# Reshaping a nanobody against a bacterial CARDB domain-containing protein

The target, a bacterial CARDB domain-containing protein (possibly one domain of it): MSATIVFDEQVTFVTDPMNPCAGGDFTVFWQEKNVGEDASTDYQDIFDLDDEGSGDSQSLSCDPLVPGQSAMRSLTFNLPAGDYRMSLVINGSGPIDLGNVIVGECSTAVQQ

The starting nanobody: EVQLVESGGGLVQAGGSLRLSCVASGITLSGRLLAWYRQPPGNERDWVATIVRGLTAYADSVKGRFTVSRDNAKNTLYLQMNSLEPEDTATYYCWDWRDDIWGQGTLVTVSS

Predicted complex (target, then binder):
Amino acid sequence: MSATIVFDEQVTFVTDPMNPCAGGDFTVFWQEKNVGEDASTDYQDIFDLDDEGSGDSQSLSCDPLVPGQSAMRSLTFNLPAGDYRMSLVINGSGPIDLGNVIVGECSTAVQQ
Amino acid sequence: EVQLVESGGGLVQAGGSLRLSCVASGITLSGRLLAWYRQPPGNERDWVATIVRGLTAYADSVKGRFTVSRDNAKNTLYLQMNSLEPEDTATYYCWDWRDDIWGQGTLVTVSS
């Protein structure tokens, strides 16, 4: 059996800021772990945010994990207001539903 | 009615190539996270590849040999399979993450 990298449900998925607003950067953080018996190679994660066809996707190049190793991963997004369904694709597994993040309007939405 | 319909399967010699198609009706594939899965005879359905907004990810067993792509004008998802091996024998399914829609599958048989 090769490496098996999974989302680590023991660590809370978070965003920073916790209440992102339109046009501002926000960073998603998650942890993943190699629960397989072999070390992984370099791999890619894909993180997708979707509000009924609008949104964004980014990939992250990830260094290998040895068996039992965990890593914290992060990606930064900038999106318009919306209610985005989050999915994470870790190489070696299909998409994982991480729930939704709401991007609201900024209280001082400045158009400069 | 929403449907995904796979085609392009068949019998091919080891080392050969096939291109599978998945035509959507009732939904527009653009912007969606889409995947190919395969089910070898007598086994569970395994993830093969994902495409979302031009980003792609592949299972280790097919990386370098298979290419997933999408033609938005034809509302069609493709899987180009090169250097086929007998282990690639399976029924191949396309899948739409957003609405959890599966096709009915197309059988690929790779002979030695």

The site lay mostly on the target's β-strands. It included an acidic patch at Asp48 and Asp50 beside Ser57, a nonpolar surface around Val89 and Pro95, and a polar group of Arg85, Ser87 and Asp97. The binder met it with all three complementarity-determining regions (CDRs) and part of its framework. Residues are numbered sequentially along each chain, without an antibody numbering scheme.

All structures and effects on binding described here were computed, not measured.

## The acidic patch and its surroundings

The first design, V52M/W95F, was computed to be strongly unfavorable relative to the starting nanobody, which served as the current lead. Binder Val52 in CDR2 had rested against target Asp48 and Ser57, and binder Trp95 in CDR3 against target Pro95. With one side chain lengthened and the other reduced, no reliable complex was predicted. Either substitution could have been responsible.

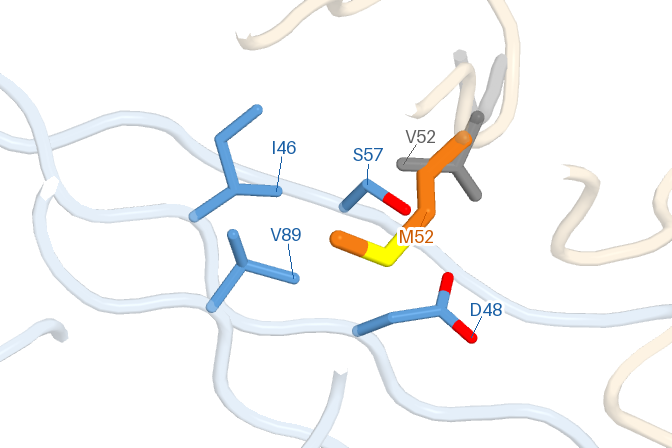
V52M near target Ile46, Asp48, Ser57 and Val89, with the old side chain in gray, the new one in orange and target residues in blue. Dashes in these pictures mark polar contacts in a single prediction; the text counts only contacts that most of the models share.

V52P alone was also computed to be highly unfavorable, and the binder could not be placed with confidence. Proline removes a backbone NH and restricts the chain, so it may have distorted the part of CDR2 facing target Asp48 and Ser57.

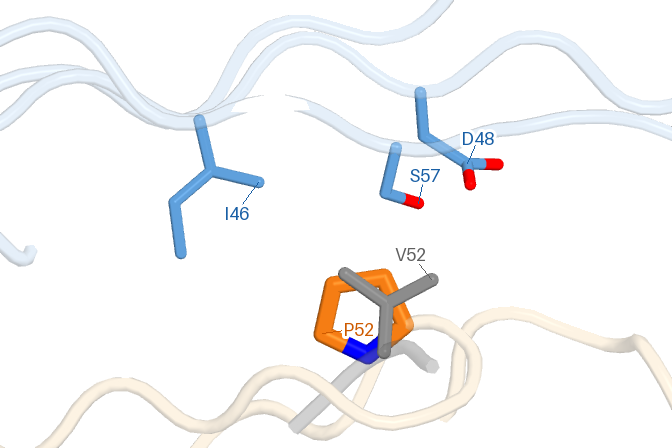
V52P beside target Ile46, Asp48 and Ser57.

In CDR1, G31L was computed to be neutral and was not kept. Binder Gly31 had only grazed target Asp50, and leucine merely brushed target Gly53, apparently finding little surface to bury. Binder Arg53 lost its hydrogen bond to the backbone of target Leu49, with no evident net cost.

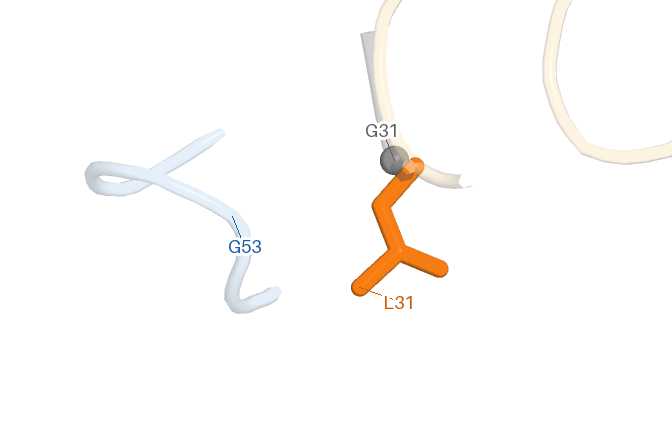
G31L beside target Gly53.

For V52I/R98Q, the computed effect was strongly unfavorable. Binder Arg98 in CDR3 had formed a salt bridge with target Asp50, lain against Glu52 and made a backbone hydrogen bond to Arg85. Glutamine removed its charge while isoleucine enlarged binder position 52. No dependable binding arrangement emerged, and the two effects could not be separated.

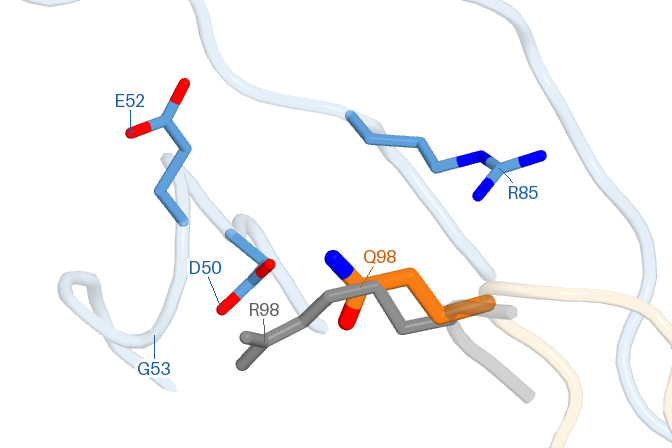
R98Q among target Asp50, Glu52, Gly53 and Arg85.

Although chemically conservative, L33V was computed to be very unfavorable. Binder Leu33 in CDR1 had contacted the ring of target Pro95. The shorter valine may have failed to reach it, but the modelled complex was too uncertain to show this.

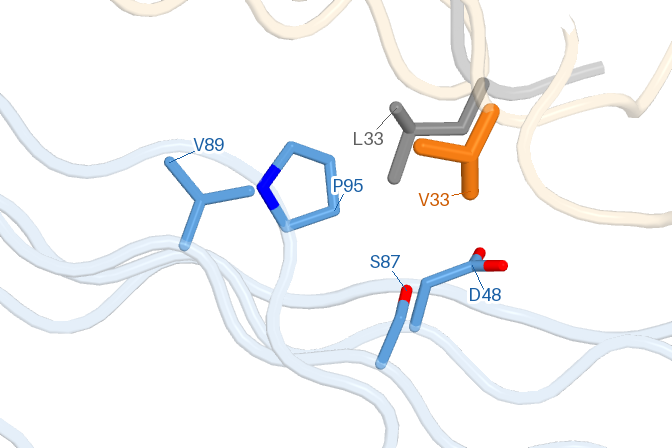
L33V near target Asp48, Ser87, Val89 and Pro95.

## CDR2 along the Ser57 strand

R53W was computed to be strongly unfavorable. Binder Arg53 had formed salt bridges with target Asp48 and Asp50, lain along Gly55, Asp56 and Ser57, and hydrogen-bonded to Ser57 and the Leu49 backbone. Tryptophan offered bulk without a positive charge, a plausible reason why no convincing complex remained.

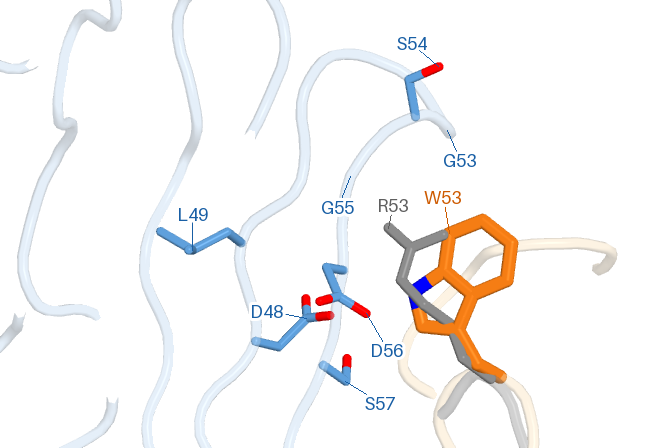
R53W near target Asp48, Leu49 and the stretch from Gly53 to Ser57.

The computation found L55G highly unfavorable as well. Binder Leu55 had covered target Ile46, Ser57, Gln58 and Ser59. Glycine removed that nonpolar cover and probably loosened CDR2, and the binder's position became uncertain.

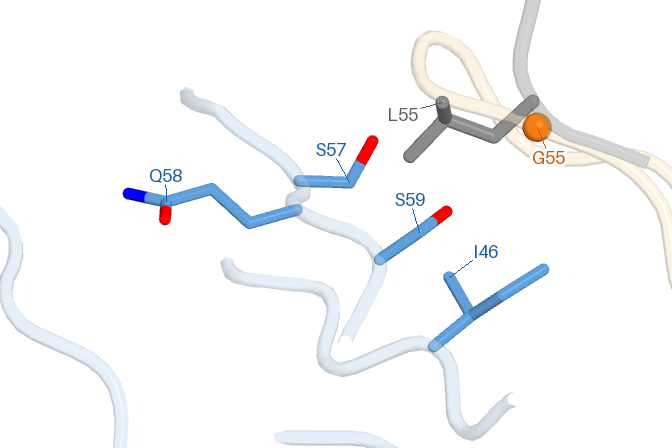
L55G beside target Ile46, Ser57, Gln58 and Ser59.

R53G likewise had a large unfavorable computed effect and gave no reliable complex. Glycine left no side chain to reach target Asp48 and Asp50. Since both the largest and the smallest residue fared badly here, the loss of arginine's interactions seemed a better explanation than crowding alone.

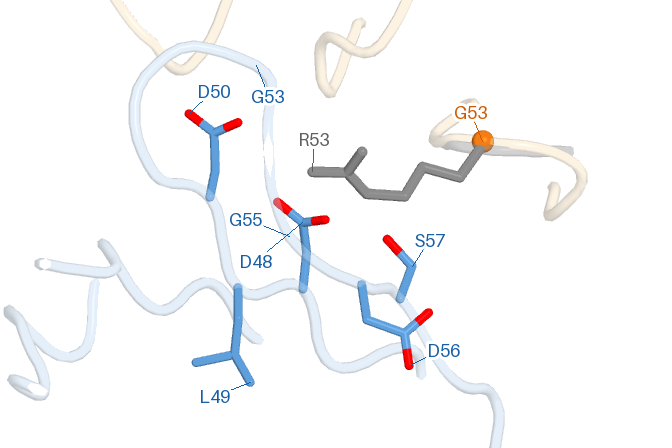
R53G with nearby target residues, including Asp48, Asp50 and Ser57.

## CDR3 and the surface around Ser87

L33D/W97Q was computed to be unfavorable. Binder Trp97 had spread over target Arg85, Ser87, Pro95, Ile96 and Asp97, whereas glutamine made only a backbone hydrogen bond to Arg85. Binder Asp33 gave up the contact with target Pro95 and hydrogen-bonded to Ser87, but sat against the like-charged Asp48. Elsewhere, binder Val52 gained contact with target Ile46, and binder Arg53 lost its hydrogen bond to target Ser57. Repulsion and lost packing could both have contributed.

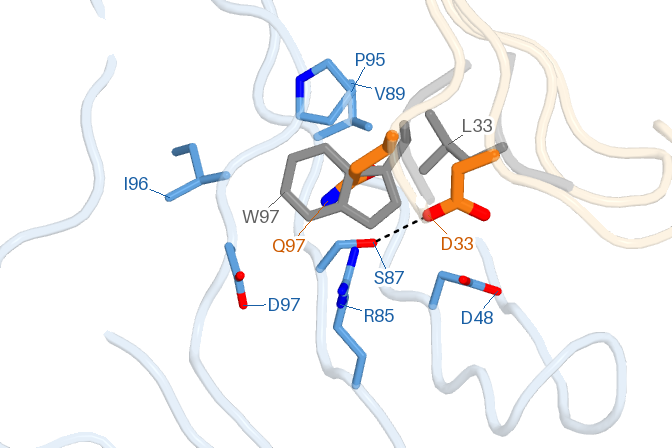
L33D/W97Q with target residues including Asp48, Arg85, Ser87, Pro95 and Asp97.

W97F was computed to be favorable, and this design became the current lead. Phenylalanine kept the contacts with target Arg85, Ser87 and Asp97 while releasing Pro95 and Ile96. Trp47 of the binder's framework now reached target Pro95. The smaller ring may have fitted this surface more easily and let its neighbors settle.

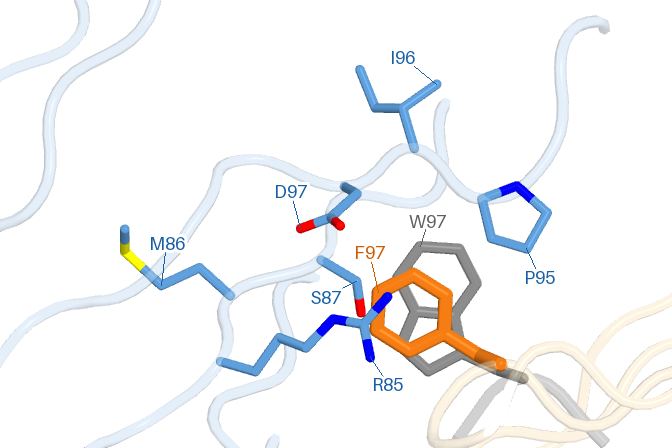
W97F facing target Arg85 to Ser87 and Pro95 to Asp97.

Built on that lead, V52I/F97H was computed to be strongly unfavorable. Binder Ile52 still touched target Asp48 and Ser57. Binder His97 stayed against target Arg85 and hydrogen-bonded to Ser87 but lost Asp97, while binder Trp47 gained contact with target Ser93. These modest changes did not explain so large an effect.

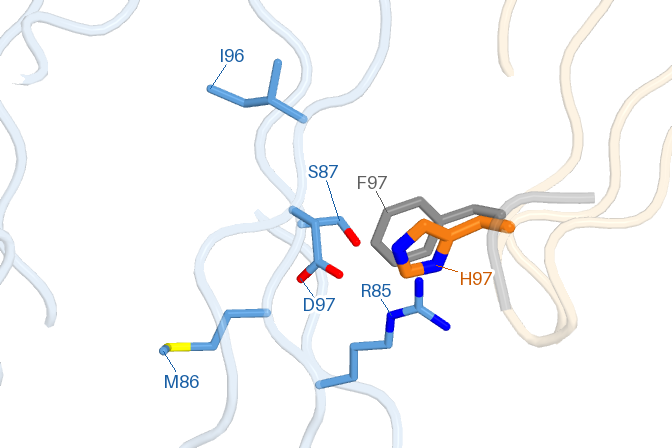
F97H near target Arg85, Met86, Ser87, Ile96 and Asp97.

## From the acidic patch to Val89 and Pro95

R53Y was highly unfavorable in the computation. In the current lead, binder Arg53 paired with both aspartates of the acidic patch and hydrogen-bonded to target Ser57 and the backbones of Leu49 and Gly53. Tyrosine retained only packing against Ser57. Its neutral ring and hydroxyl apparently could not replace a charged group with several hydrogen-bond donors.

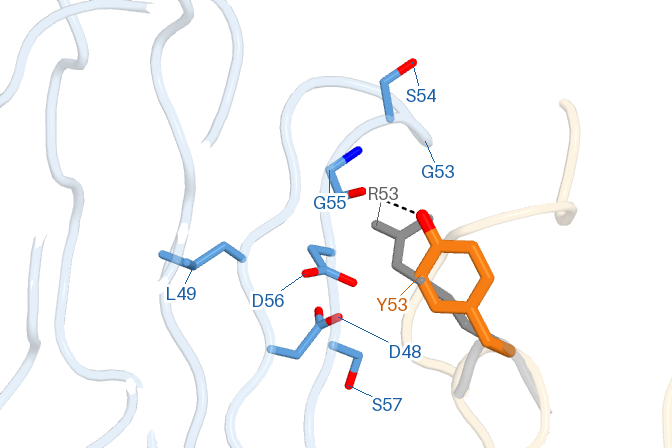
R53Y near target Asp48, Leu49 and Gly53 to Ser57.

The design carrying A35I was computed to be unfavorable. Binder Ala35 in CDR1 had made no consistent contact, whereas isoleucine reached target Pro95. Binder Leu33 and Phe97 also gained contacts, with target Val89 and Pro95 respectively. However, binder Trp47 lost target Val89, Gly94 and Pro95, suggesting that the added bulk displaced more valuable packing than it created.

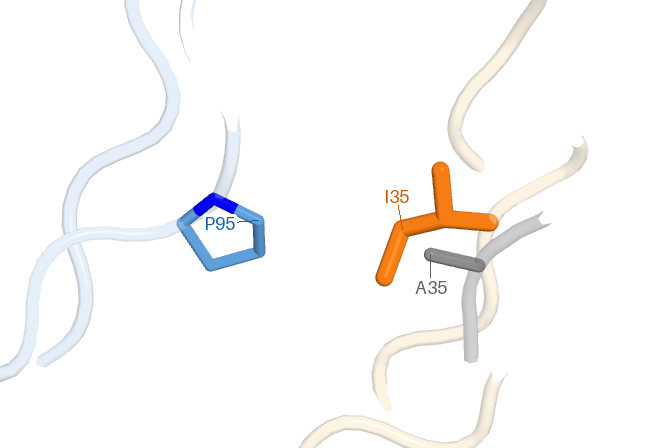
A35I beside target Pro95.

Together, V52Y/R53N were computed to be strongly unfavorable, and no trustworthy complex was obtained. The pair put a large ring where valine had met target Asp48 and Ser57, and removed the neighboring positive charge. The share owed to each was unresolved.

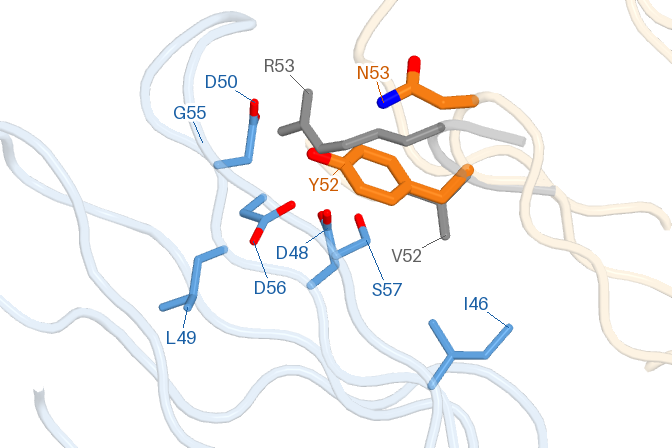
V52Y/R53N laid onto the earlier design's pose, near target residues including Ile46, Asp48, Asp50 and Ser57.

V52I on its own was computed to be very unfavorable. Isoleucine kept the contact with target Asp48 but lost Ser57. Sensitivity to a single added methylene group suggested a tight fit. This substitution could therefore have accounted for the results of V52I/R98Q and V52I/F97H, leaving the individual effects of R98Q and F97H unknown.

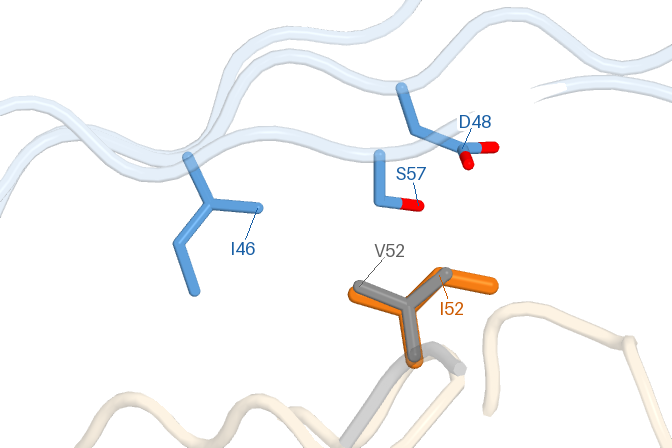
V52I beside target Ile46, Asp48 and Ser57.

With T50R, the computed outcome was again strongly unfavorable. Binder Thr50 in CDR2 had sat against target Val89. A long, charged side chain was probably hard to accommodate on this nonpolar surface, although there was no reliable model of the complex to confirm it.

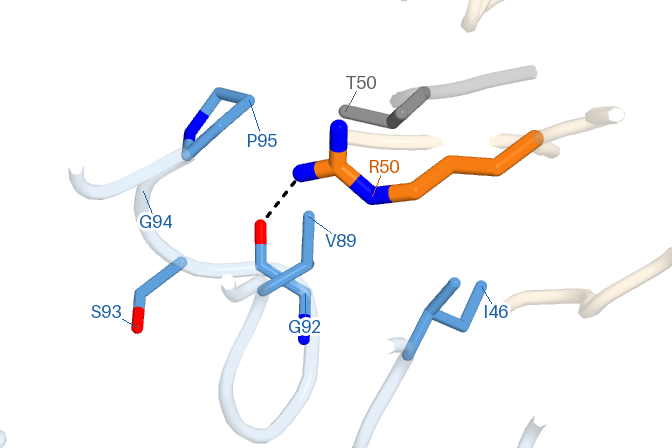
T50R near target Ile46, Val89 and Gly92 to Pro95.

R53S was computed to be unfavorable, though less severely than the other replacements of binder Arg53. Serine made only glancing contact with target Ser57, and the salt bridges were gone. The contacts did not reveal why it was better tolerated.

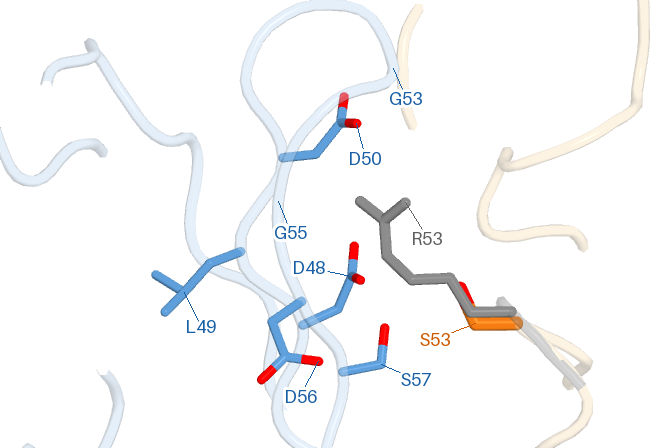
R53S with surrounding target residues, including Asp48, Asp50 and Ser57.

## The flanks at Gln44 and Asp97

A57D/F97K was computed to be favorable and became the current lead. Binder Lys97 formed a salt bridge with target Asp97 and a hydrogen bond to Ser87 while packing against both. It lost phenylalanine's packing with target Arg85 and lay close to that residue's like charge.

In CDR2, binder Ala57 had lightly touched target Ile46 and Val89, and aspartate added equally faint contacts with Gln44 and Asn91. Binder Thr56 gained a backbone hydrogen bond to target Gln44, and binder Thr50 reached target Pro95. The new salt bridge and the adjustment of CDR2 were both plausible contributors, but neither substitution was tested alone.

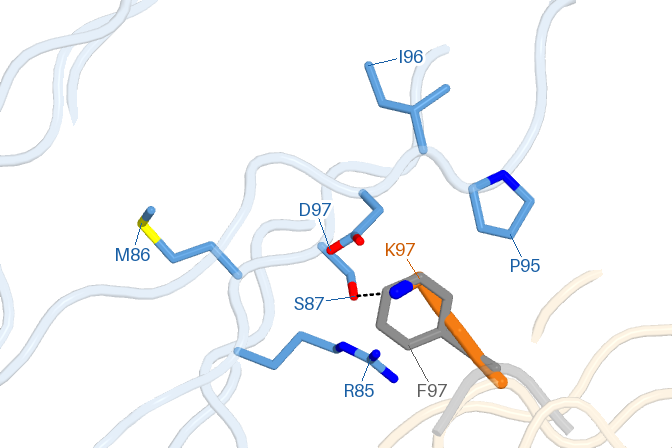
F97K facing target Arg85 to Ser87 and Pro95 to Asp97.

## The whole interface

The best design differed from the start by A57D/W97K, with position 97 having passed through phenylalanine. Its predicted binding was far more favorable than that of the starting nanobody, and its interface was modelled with confidence.

Its sequence: EVQLVESGGGLVQAGGSLRLSCVASGITLSGRLLAWYRQPPGNERDWVATIVRGLTDYADSVKGRFTVSRDNAKNTLYLQMNSLEPEDTATYYCWDKRDDIWGQGTLVTVSS

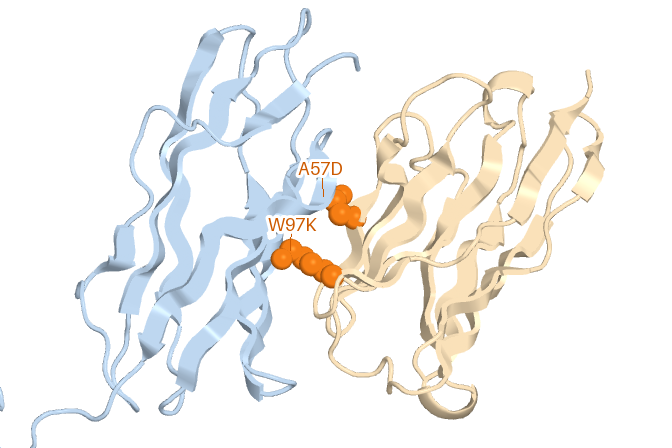
The final complex, with the target in pale blue, the binder in pale orange and the A57D/W97K side chains as orange spheres.

The predictions favored a binder that met the target's acidic patch with positive charge. Binder Arg53 outperformed every replacement, and Arg98 also paired with target Asp50, although its contribution was never isolated. Around these charges, the binder fared best with closely fitted side chains: valine at 52, leucine at 33 and 55, threonine at 50 and a small alanine at 35. Binder Trp47 and Trp95 remained against target Pro95.

Binder position 97 offered room for improvement. Phenylalanine was preferred to tryptophan, and lysine reaching target Ser87 and Asp97 did better still when accompanied by binder Asp57. The predictions argued against removing the charge at binder position 53, shortening either leucine, placing proline at 52, or adding bulk at 35, 50 or 52.